# Designing a minibinder against a bacterial DUF3501 protein

The target is a bacterial DUF3501 family protein.

Target sequence: MKKLELSDVKNIYEYEKVREEMCRRIIDLKRRRRVQVGKYLCFVFENRETALFQIQEMCRVERIVDEAKIREEVEVYNDLIPGENELSATLLIEIEDRAEIQPVLDRLMGIDAGEHVWIQVGKDYAIPAKFEPGHSDADRGKLSAVHFIRFAFPPGAIEAFKKQDAYLVVDHPREKARTRIPDEVKTSLFDDFTS

Starting binder sequence: MKFRIIFKDLFSIFDSPNASTILRQILSDVPLGKKYKDKIDALLEELDEKGLTDEEQFEIINKIVTVVKKFKDEEKKK

Backbone model:
């Protein structure tokens, strides 16, 4: 998918004029890019527009107006945009009851390591999740409720993904579930490969 | 302090039906102090309400982001 450039970023004053509309558009976009797996795990696939939203919000919150500093934010958040032959997702650990936050996170410990999460495309392709480091606090043994994930598709897997059923699979000792990626979500993801 | 990571997480969750519990987890590691913790706890209670529209949830999360930014700015003065 094509990366963002400085010319894509509105300055803070222009962004404020369109911010509410942009937020509604991003909410609507994310609805067509969500996949729930089991009781707690929600995957939201990121793209160029969701990355731009985060750049605009960061610049707004931190009051970044200098072009050189805006370029730095663009470079950082371009990491959310799926690379060539790749999908990018945010994993949210969504817990309804606040009393269950710590027990559920403790039970899911280690889900961000090893080979517990993948996309299964038909019978032939198991595409492992690669978790971005630094979201869990390894020094305190604490699992984050928010993770950033890449799925790097090997040769032939994209064509199979377009033609066959695909599943988001979780196989952790204390959480085993899978969800067929809905056709609406799958169609939304095809453009992520073509840029 | 990992404020960049905190803000990245905050911007990722505004559309979640469980944003309140995710925010409680994200902010559990931030040494807010009583002043900012009380403000954020009140906003999290608002976010716990059933039947919020996406716009209402977004506005509450935006207020939480503003409080976290104010806390960050005070920490940098130290």
């Amino acid at each position: 998918m094509k990366k963002l450039e400085l010319s894509d970023v509105k300055n803070i004053y222009e962004y404020e004029k369109v911010r509410e509309e942009m937020c509604r558009r991003i909410i609507d976009l994310k609805r067509r890019r969500r996949v729930q797996v089991g009781k707690y795990l929600c995957f939201v696939f990121e793209n160029r527009e969701t990355a731009l939203f985060q750049i605009q919000e960061m610049c707004r919150v931190e009051r970044i107006v200098d072009e050189a500093k805006i370029r730095e934010e663009v470079e950082v958040y371009n990491d959310l945009i799926p690379g060539e032959n790749e999908l990018s997702a945010t994993l949210l650990i969504e817990i309804e009851d606040r009393a269950e936050i710590q027990p559920v996170l403790d039970r899911l410990m280690g889900i961000d390591a090893g080979e517990h999460v993948w996309i299964q495309v038909g019978k032939d392709y198991a595409i492992p999740a690669k978790f971005e480091p630094g979201h869990s606090d390894a020094d305190r043994g604490k699992l984050s409720a928010v993770h950033f994930i890449r799925f790097a598709f090997p040769p032939g897997a994209i064509e199979a993904f377009k033609k066959q059923d695909a599943y988001l699979v979780v196989d952790h000792p204390r959480e085993k579930a899978r969800t067929r990626i809905p056709d609406e979500v799958k169609t939304s993801l095809f453009d992520d490969f073509t840029s | 302090m990992k404020f960049r990571i905190i803000f990245k997480d905050l911007f990722s969750i505004f559309d979640s039906p469980n944003a309140s519990t995710i925010l409680r987890q994200i902010l559990s590691d931030v040494p807010l102090g009583k002043k900012y913790k009380d403000k954020i706890d009140a906003l999290l209670e608002e976010l716990d309400e059933k039947g919020l529209t996406d716009e209402e949830q977004f506005e509450i999360i935006n207020k939480i982001v503003t409080v976290v930014k104010k806390f960050k700015d005070e920490e940098k003065k130290k």

All structures and outcomes described here are computed predictions, and none has been measured in an experiment.

1. Q: What happens when the binder changes arginine 4 to methionine and arginine 24 to proline? A: The mutant ranks worse than the starting design, which remains the running best. In helix 1, Met4 touches target Val76 but gives up the arginine's salt bridge with target Glu73. In helix 2, Pro24 loses the arginine's contacts with target Arg98 and Ile101, and proline may also strain the helix. Either replacement could be responsible.

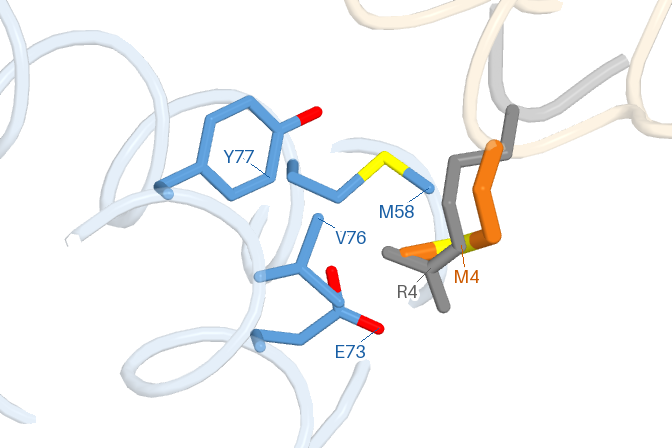
Arginine 4 to methionine near target Glu73 and Val76, with the old side chain in gray, the new one in orange and target residues in blue. Dashes in these pictures mark polar contacts in a single prediction; the text counts only contacts that most of the models share.

2. Q: How about isoleucine 5 to leucine with aspartate 9 to glutamate, both in helix 1? A: The pair is predicted to improve binding, and both replacements are carried forward. Leu5 rests against target His135, which Ile5 only grazes. Glu9 keeps the aspartate's hydrogen bond to that histidine and its contact with target Val146, while adding packing against target His135 and Phe148. Different branching and longer reach probably fill this patch more snugly, though the two effects cannot be separated.

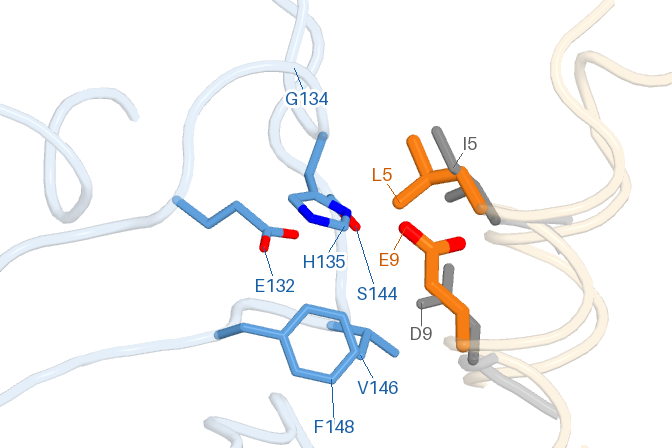
Isoleucine 5 to leucine and aspartate 9 to glutamate, with target Gly134, His135, Val146 and Phe148.

3. Q: What does lysine 72 to histidine do in helix 4? A: It is predicted to impair binding and is dropped. Lys72 forms a salt bridge with target Glu62, whereas His72 finds no lasting partner. Histidine is shorter and mostly uncharged at neutral pH, so it is probably a poorer match for the glutamate.

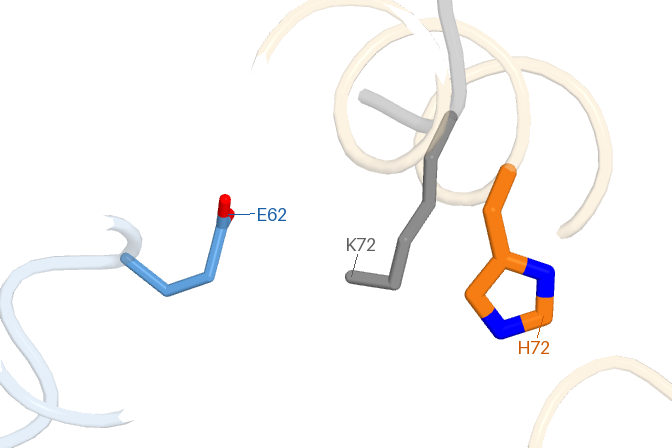
Lysine 72 to histidine, with target Glu62.

4. Q: And asparagine 18 to lysine, in the loop before helix 2? A: This mutant ranks better and becomes the running best. Lys18 gives up the asparagine's hydrogen bond to the backbone of target Ile95, but still lies along target Glu94 and Ile95 and adds a salt bridge with Glu96. A long, positive side chain plausibly suits this acidic target loop. Elsewhere, binder Ile22 gains contact with target Leu92.

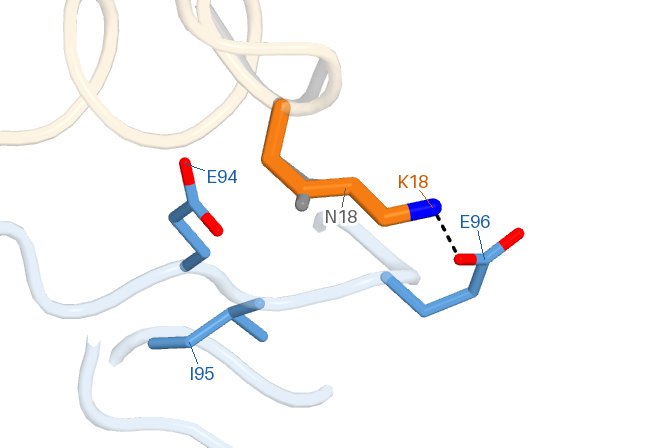
Asparagine 18 to lysine beside target Glu94, Ile95 and Glu96.

5. Q: What comes of isoleucine 22 to valine together with aspartate 54 to glutamate? A: The combination ranks worse than the running best, and neither replacement is kept. In helix 2, Ile22 sits against target Leu92 and Ala145, while the smaller valine touches target Glu94 instead. In helix 4, Glu54 preserves the salt bridge with target Arg31 and adds contact with target Ile27. Lost hydrophobic packing at position 22 is a plausible cause, but it is not tested alone.

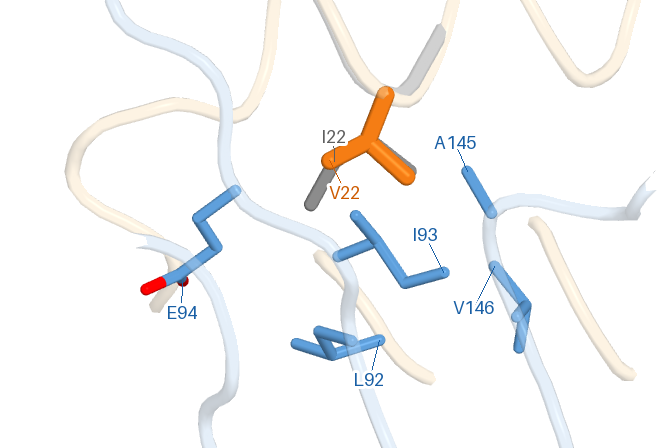
Isoleucine 22 to valine among target Leu92, Glu94 and Ala145.

6. Q: How does helix 4 take asparagine 62 to proline? A: The replacement is predicted to impair binding, so asparagine stays. Asn62 hydrogen-bonds to target Arg19 and Arg60, which proline only brushes. Proline has no polar side chain to offer them and lacks the backbone hydrogen that a regular helix needs, so both the interface and the helix may suffer.

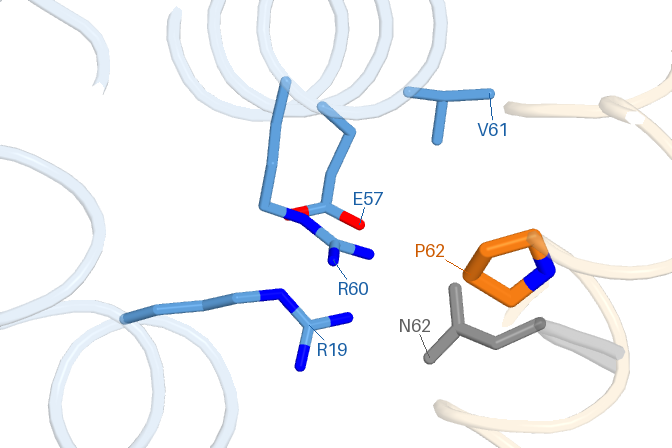
Asparagine 62 to proline, with target Arg19, Glu57, Arg60 and Val61.

7. Q: What if the loop after helix 1 changes phenylalanine 14 to glutamine and proline 17 to lysine? A: The mutant ranks far worse and is discarded. Phe14 lies against target Phe53, whereas Gln14 only skims target Arg31. Lys17 reaches target Glu96, where the proline had just faint contact with target Arg34 and Glu94. The whole binder shifts, and its Lys8 loses the salt bridge with target Glu132. Removing an aromatic anchor, loosening the loop, or both could explain the move.

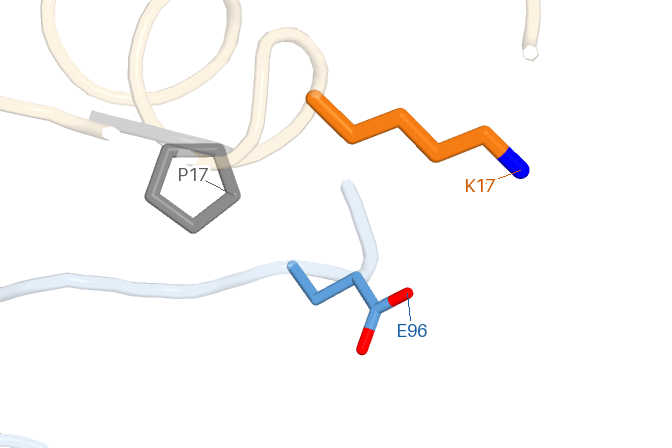
Proline 17 to lysine near target Glu96, with the old binder laid onto the new pose.

8. Q: What about aspartate 15 to threonine with arginine 24 to glutamate? A: Together they rank worse, leaving the running best unchanged. In the loop, Thr15 still touches target Ile27 and Lys30 but loses the aspartate's salt bridge with that lysine. In helix 2, Glu24 turns a like-charge encounter with target Arg98 into a salt bridge, which looks attractive. However, binder Ser12 loses its hydrogen bonds to target Lys30 and Gln54, and the losses may together outweigh the new charge pair.

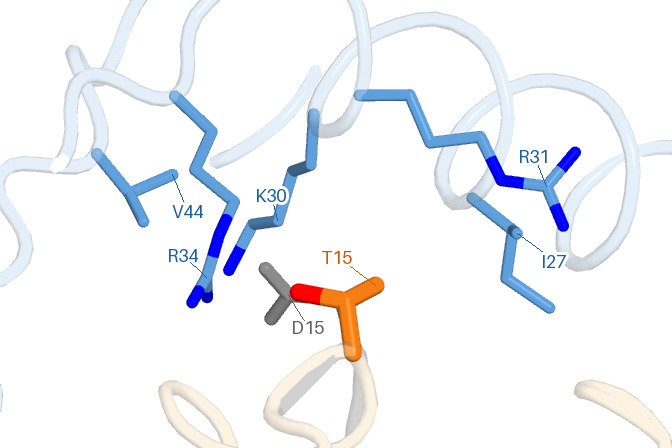
Aspartate 15 to threonine, with target Ile27, Lys30 and Arg34.

9. Q: How does phenylalanine 11 to leucine fare in helix 1? A: It ranks about the same, and phenylalanine is retained. Leu11 keeps the ring's contacts with target Gln54, Glu57 and Met58 but no longer reaches Val61. A smaller hydrophobic side chain seems able to do most of this job.

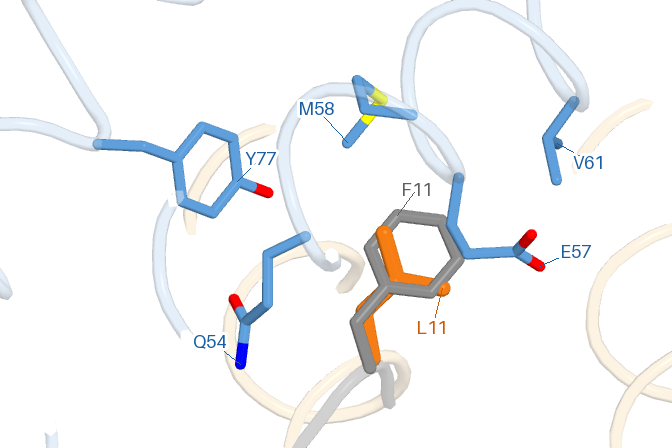
Phenylalanine 11 to leucine, with target Gln54, Glu57, Met58 and Val61.

10. Q: What is the effect of glutamate 55 to leucine in helix 4? A: Predicted binding hardly changes, and the replacement is not kept. Glu55 makes only glancing contact with target Arg24, while Leu55 settles against target Glu20, Cys23 and Arg24. Losses elsewhere, including the salt bridge from binder Lys69 to target Glu62, may offset the added packing.

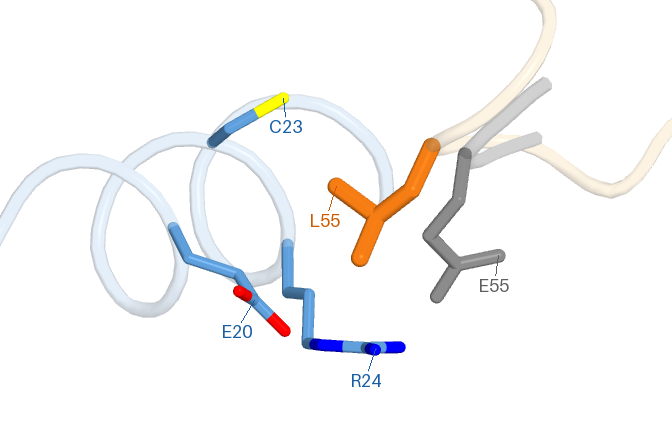
Glutamate 55 to leucine beside target Glu20, Cys23 and Arg24.

11. Q: What does asparagine 62 to threonine do in the same helix? A: The mutant ranks about level with the running best, which stands. Thr62 keeps the hydrogen bond to target Arg19 and lets go of target Arg60. The Arg60 bond therefore looks dispensable, suggesting that proline's trouble here lies in the helix or in the missing side-chain bond to Arg19.

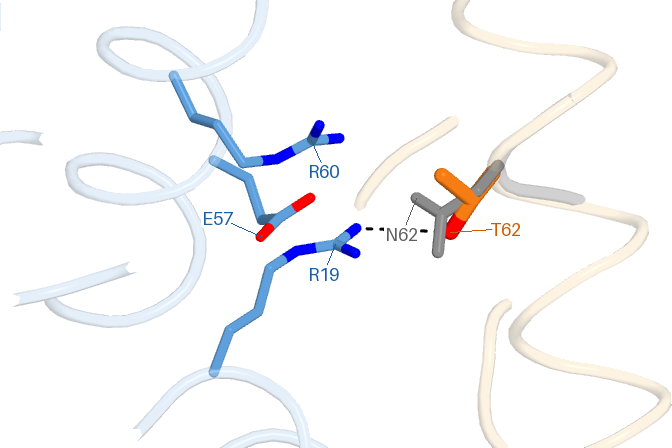
Asparagine 62 to threonine, with target Arg19, Glu57 and Arg60.

12. Q: What happens with proline 17 to lysine plus phenylalanine 58 to isoleucine? A: The pair is predicted to impair binding and is set aside. In the loop, Lys17, like the proline, scarcely meets the target. In helix 4, Phe58 lies against target Arg19 and Cys23, whereas Ile58 contacts target Cys23 and Ile27. Binder Asn62 also loses its hydrogen bond to target Arg19. Disengaging from that arginine may be the cost, although a more flexible loop could contribute.

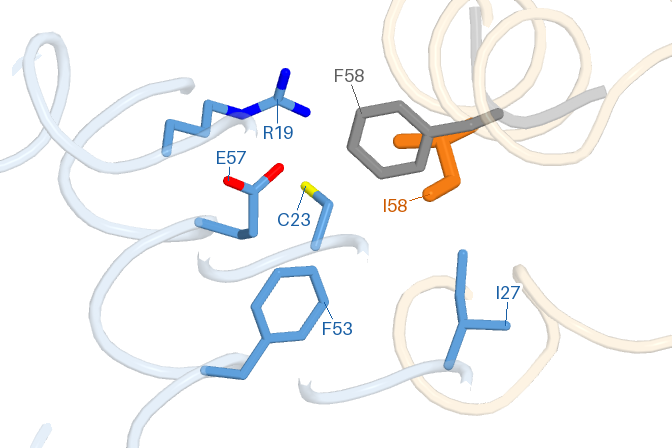
Phenylalanine 58 to isoleucine, with target Arg19, Cys23 and Ile27.

13. Q: How about lysine 8 to arginine in helix 1? A: The ranking is essentially unchanged, and lysine stays. Arg8 preserves the salt bridge with target Glu132 and the contacts with target Tyr77 and Phe148, though not with Leu80. Both side chains offer a long stem and a positive tip, which appears to be what this site needs.

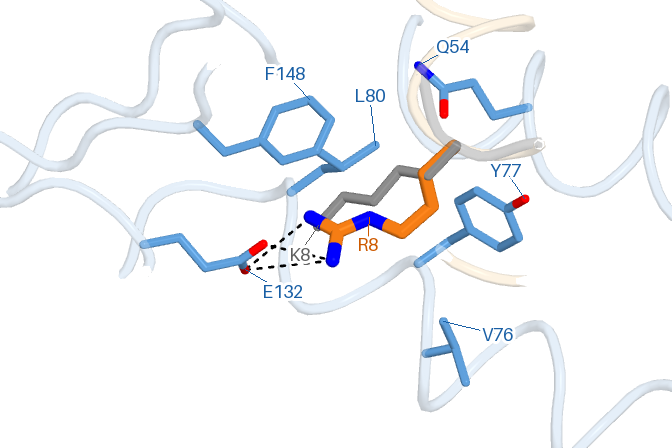
Lysine 8 to arginine among target Tyr77, Leu80, Glu132 and Phe148.

14. Q: And phenylalanine 14 to tyrosine, in the loop after helix 1? A: Binding is predicted to stay about the same, so the running best keeps phenylalanine. Either ring rests against target Phe53, and the added hydroxyl brings no new contact. This fits the idea that the ring is the useful part.

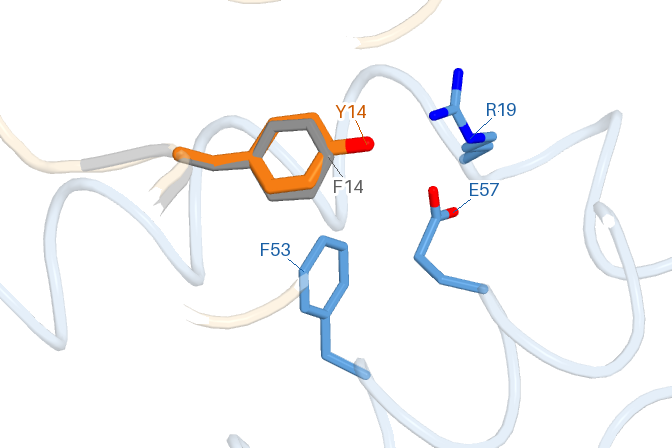
Phenylalanine 14 to tyrosine, with target Arg19, Phe53 and Glu57.

15. Q: What follows from arginine 4 to glutamine in helix 1? A: The mutant ranks much like the running best and is not adopted. Gln4 keeps contact with target Val76 but loses the salt bridge with target Glu73. That bridge seems to matter little, which hints that Pro24 is the greater problem in the first mutant, though Met4 is never tested alone.

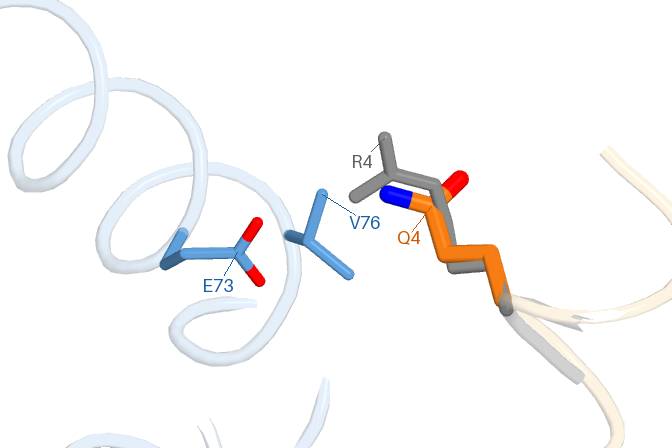
Arginine 4 to glutamine near target Glu73 and Val76.

The best design overall is mutant 4, which carries isoleucine 5 to leucine, aspartate 9 to glutamate and asparagine 18 to lysine. It ranks far better than the start, and its interface is predicted with confidence.

Final binder sequence: MKFRLIFKELFSIFDSPKASTILRQILSDVPLGKKYKDKIDALLEELDEKGLTDEEQFEIINKIVTVVKKFKDEEKKK

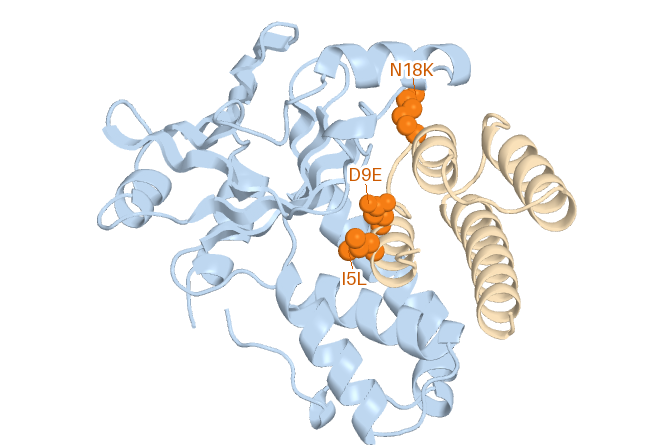
The final complex, with the target in pale blue, the binder in pale orange and the side chains that differ from the start as orange spheres.

So what does this target want from a binder? The predictions favor Leu5 and Glu9 together on helix 1, covering the patch around target His135, Val146 and Phe148, and a lysine at binder position 18 that reaches target Glu96. They also favor keeping a long, positive side chain at binder position 8 for target Glu132, and lysine over histidine at position 72 for target Glu62.

Hydrophobic contacts appear to carry much of the rest. Binder position 11 accepts phenylalanine or leucine against target Met58, and position 14 accepts phenylalanine or tyrosine against target Phe53. Binder Ile22, against target Leu92 and Ala145, and binder Phe58, against target Arg19 and Cys23, look worth keeping, as does binder Asp15 opposite target Lys30, although that evidence comes from paired replacements. Binder position 62 suits a small polar side chain that hydrogen-bonds to target Arg19.

The predictions argue against proline in the interface helices and against changing binder Phe14 and Pro17 to flexible polar residues together. They give no automatic reward for an extra salt bridge or extra packing, so each new contact should be weighed against what the rest of the interface loses.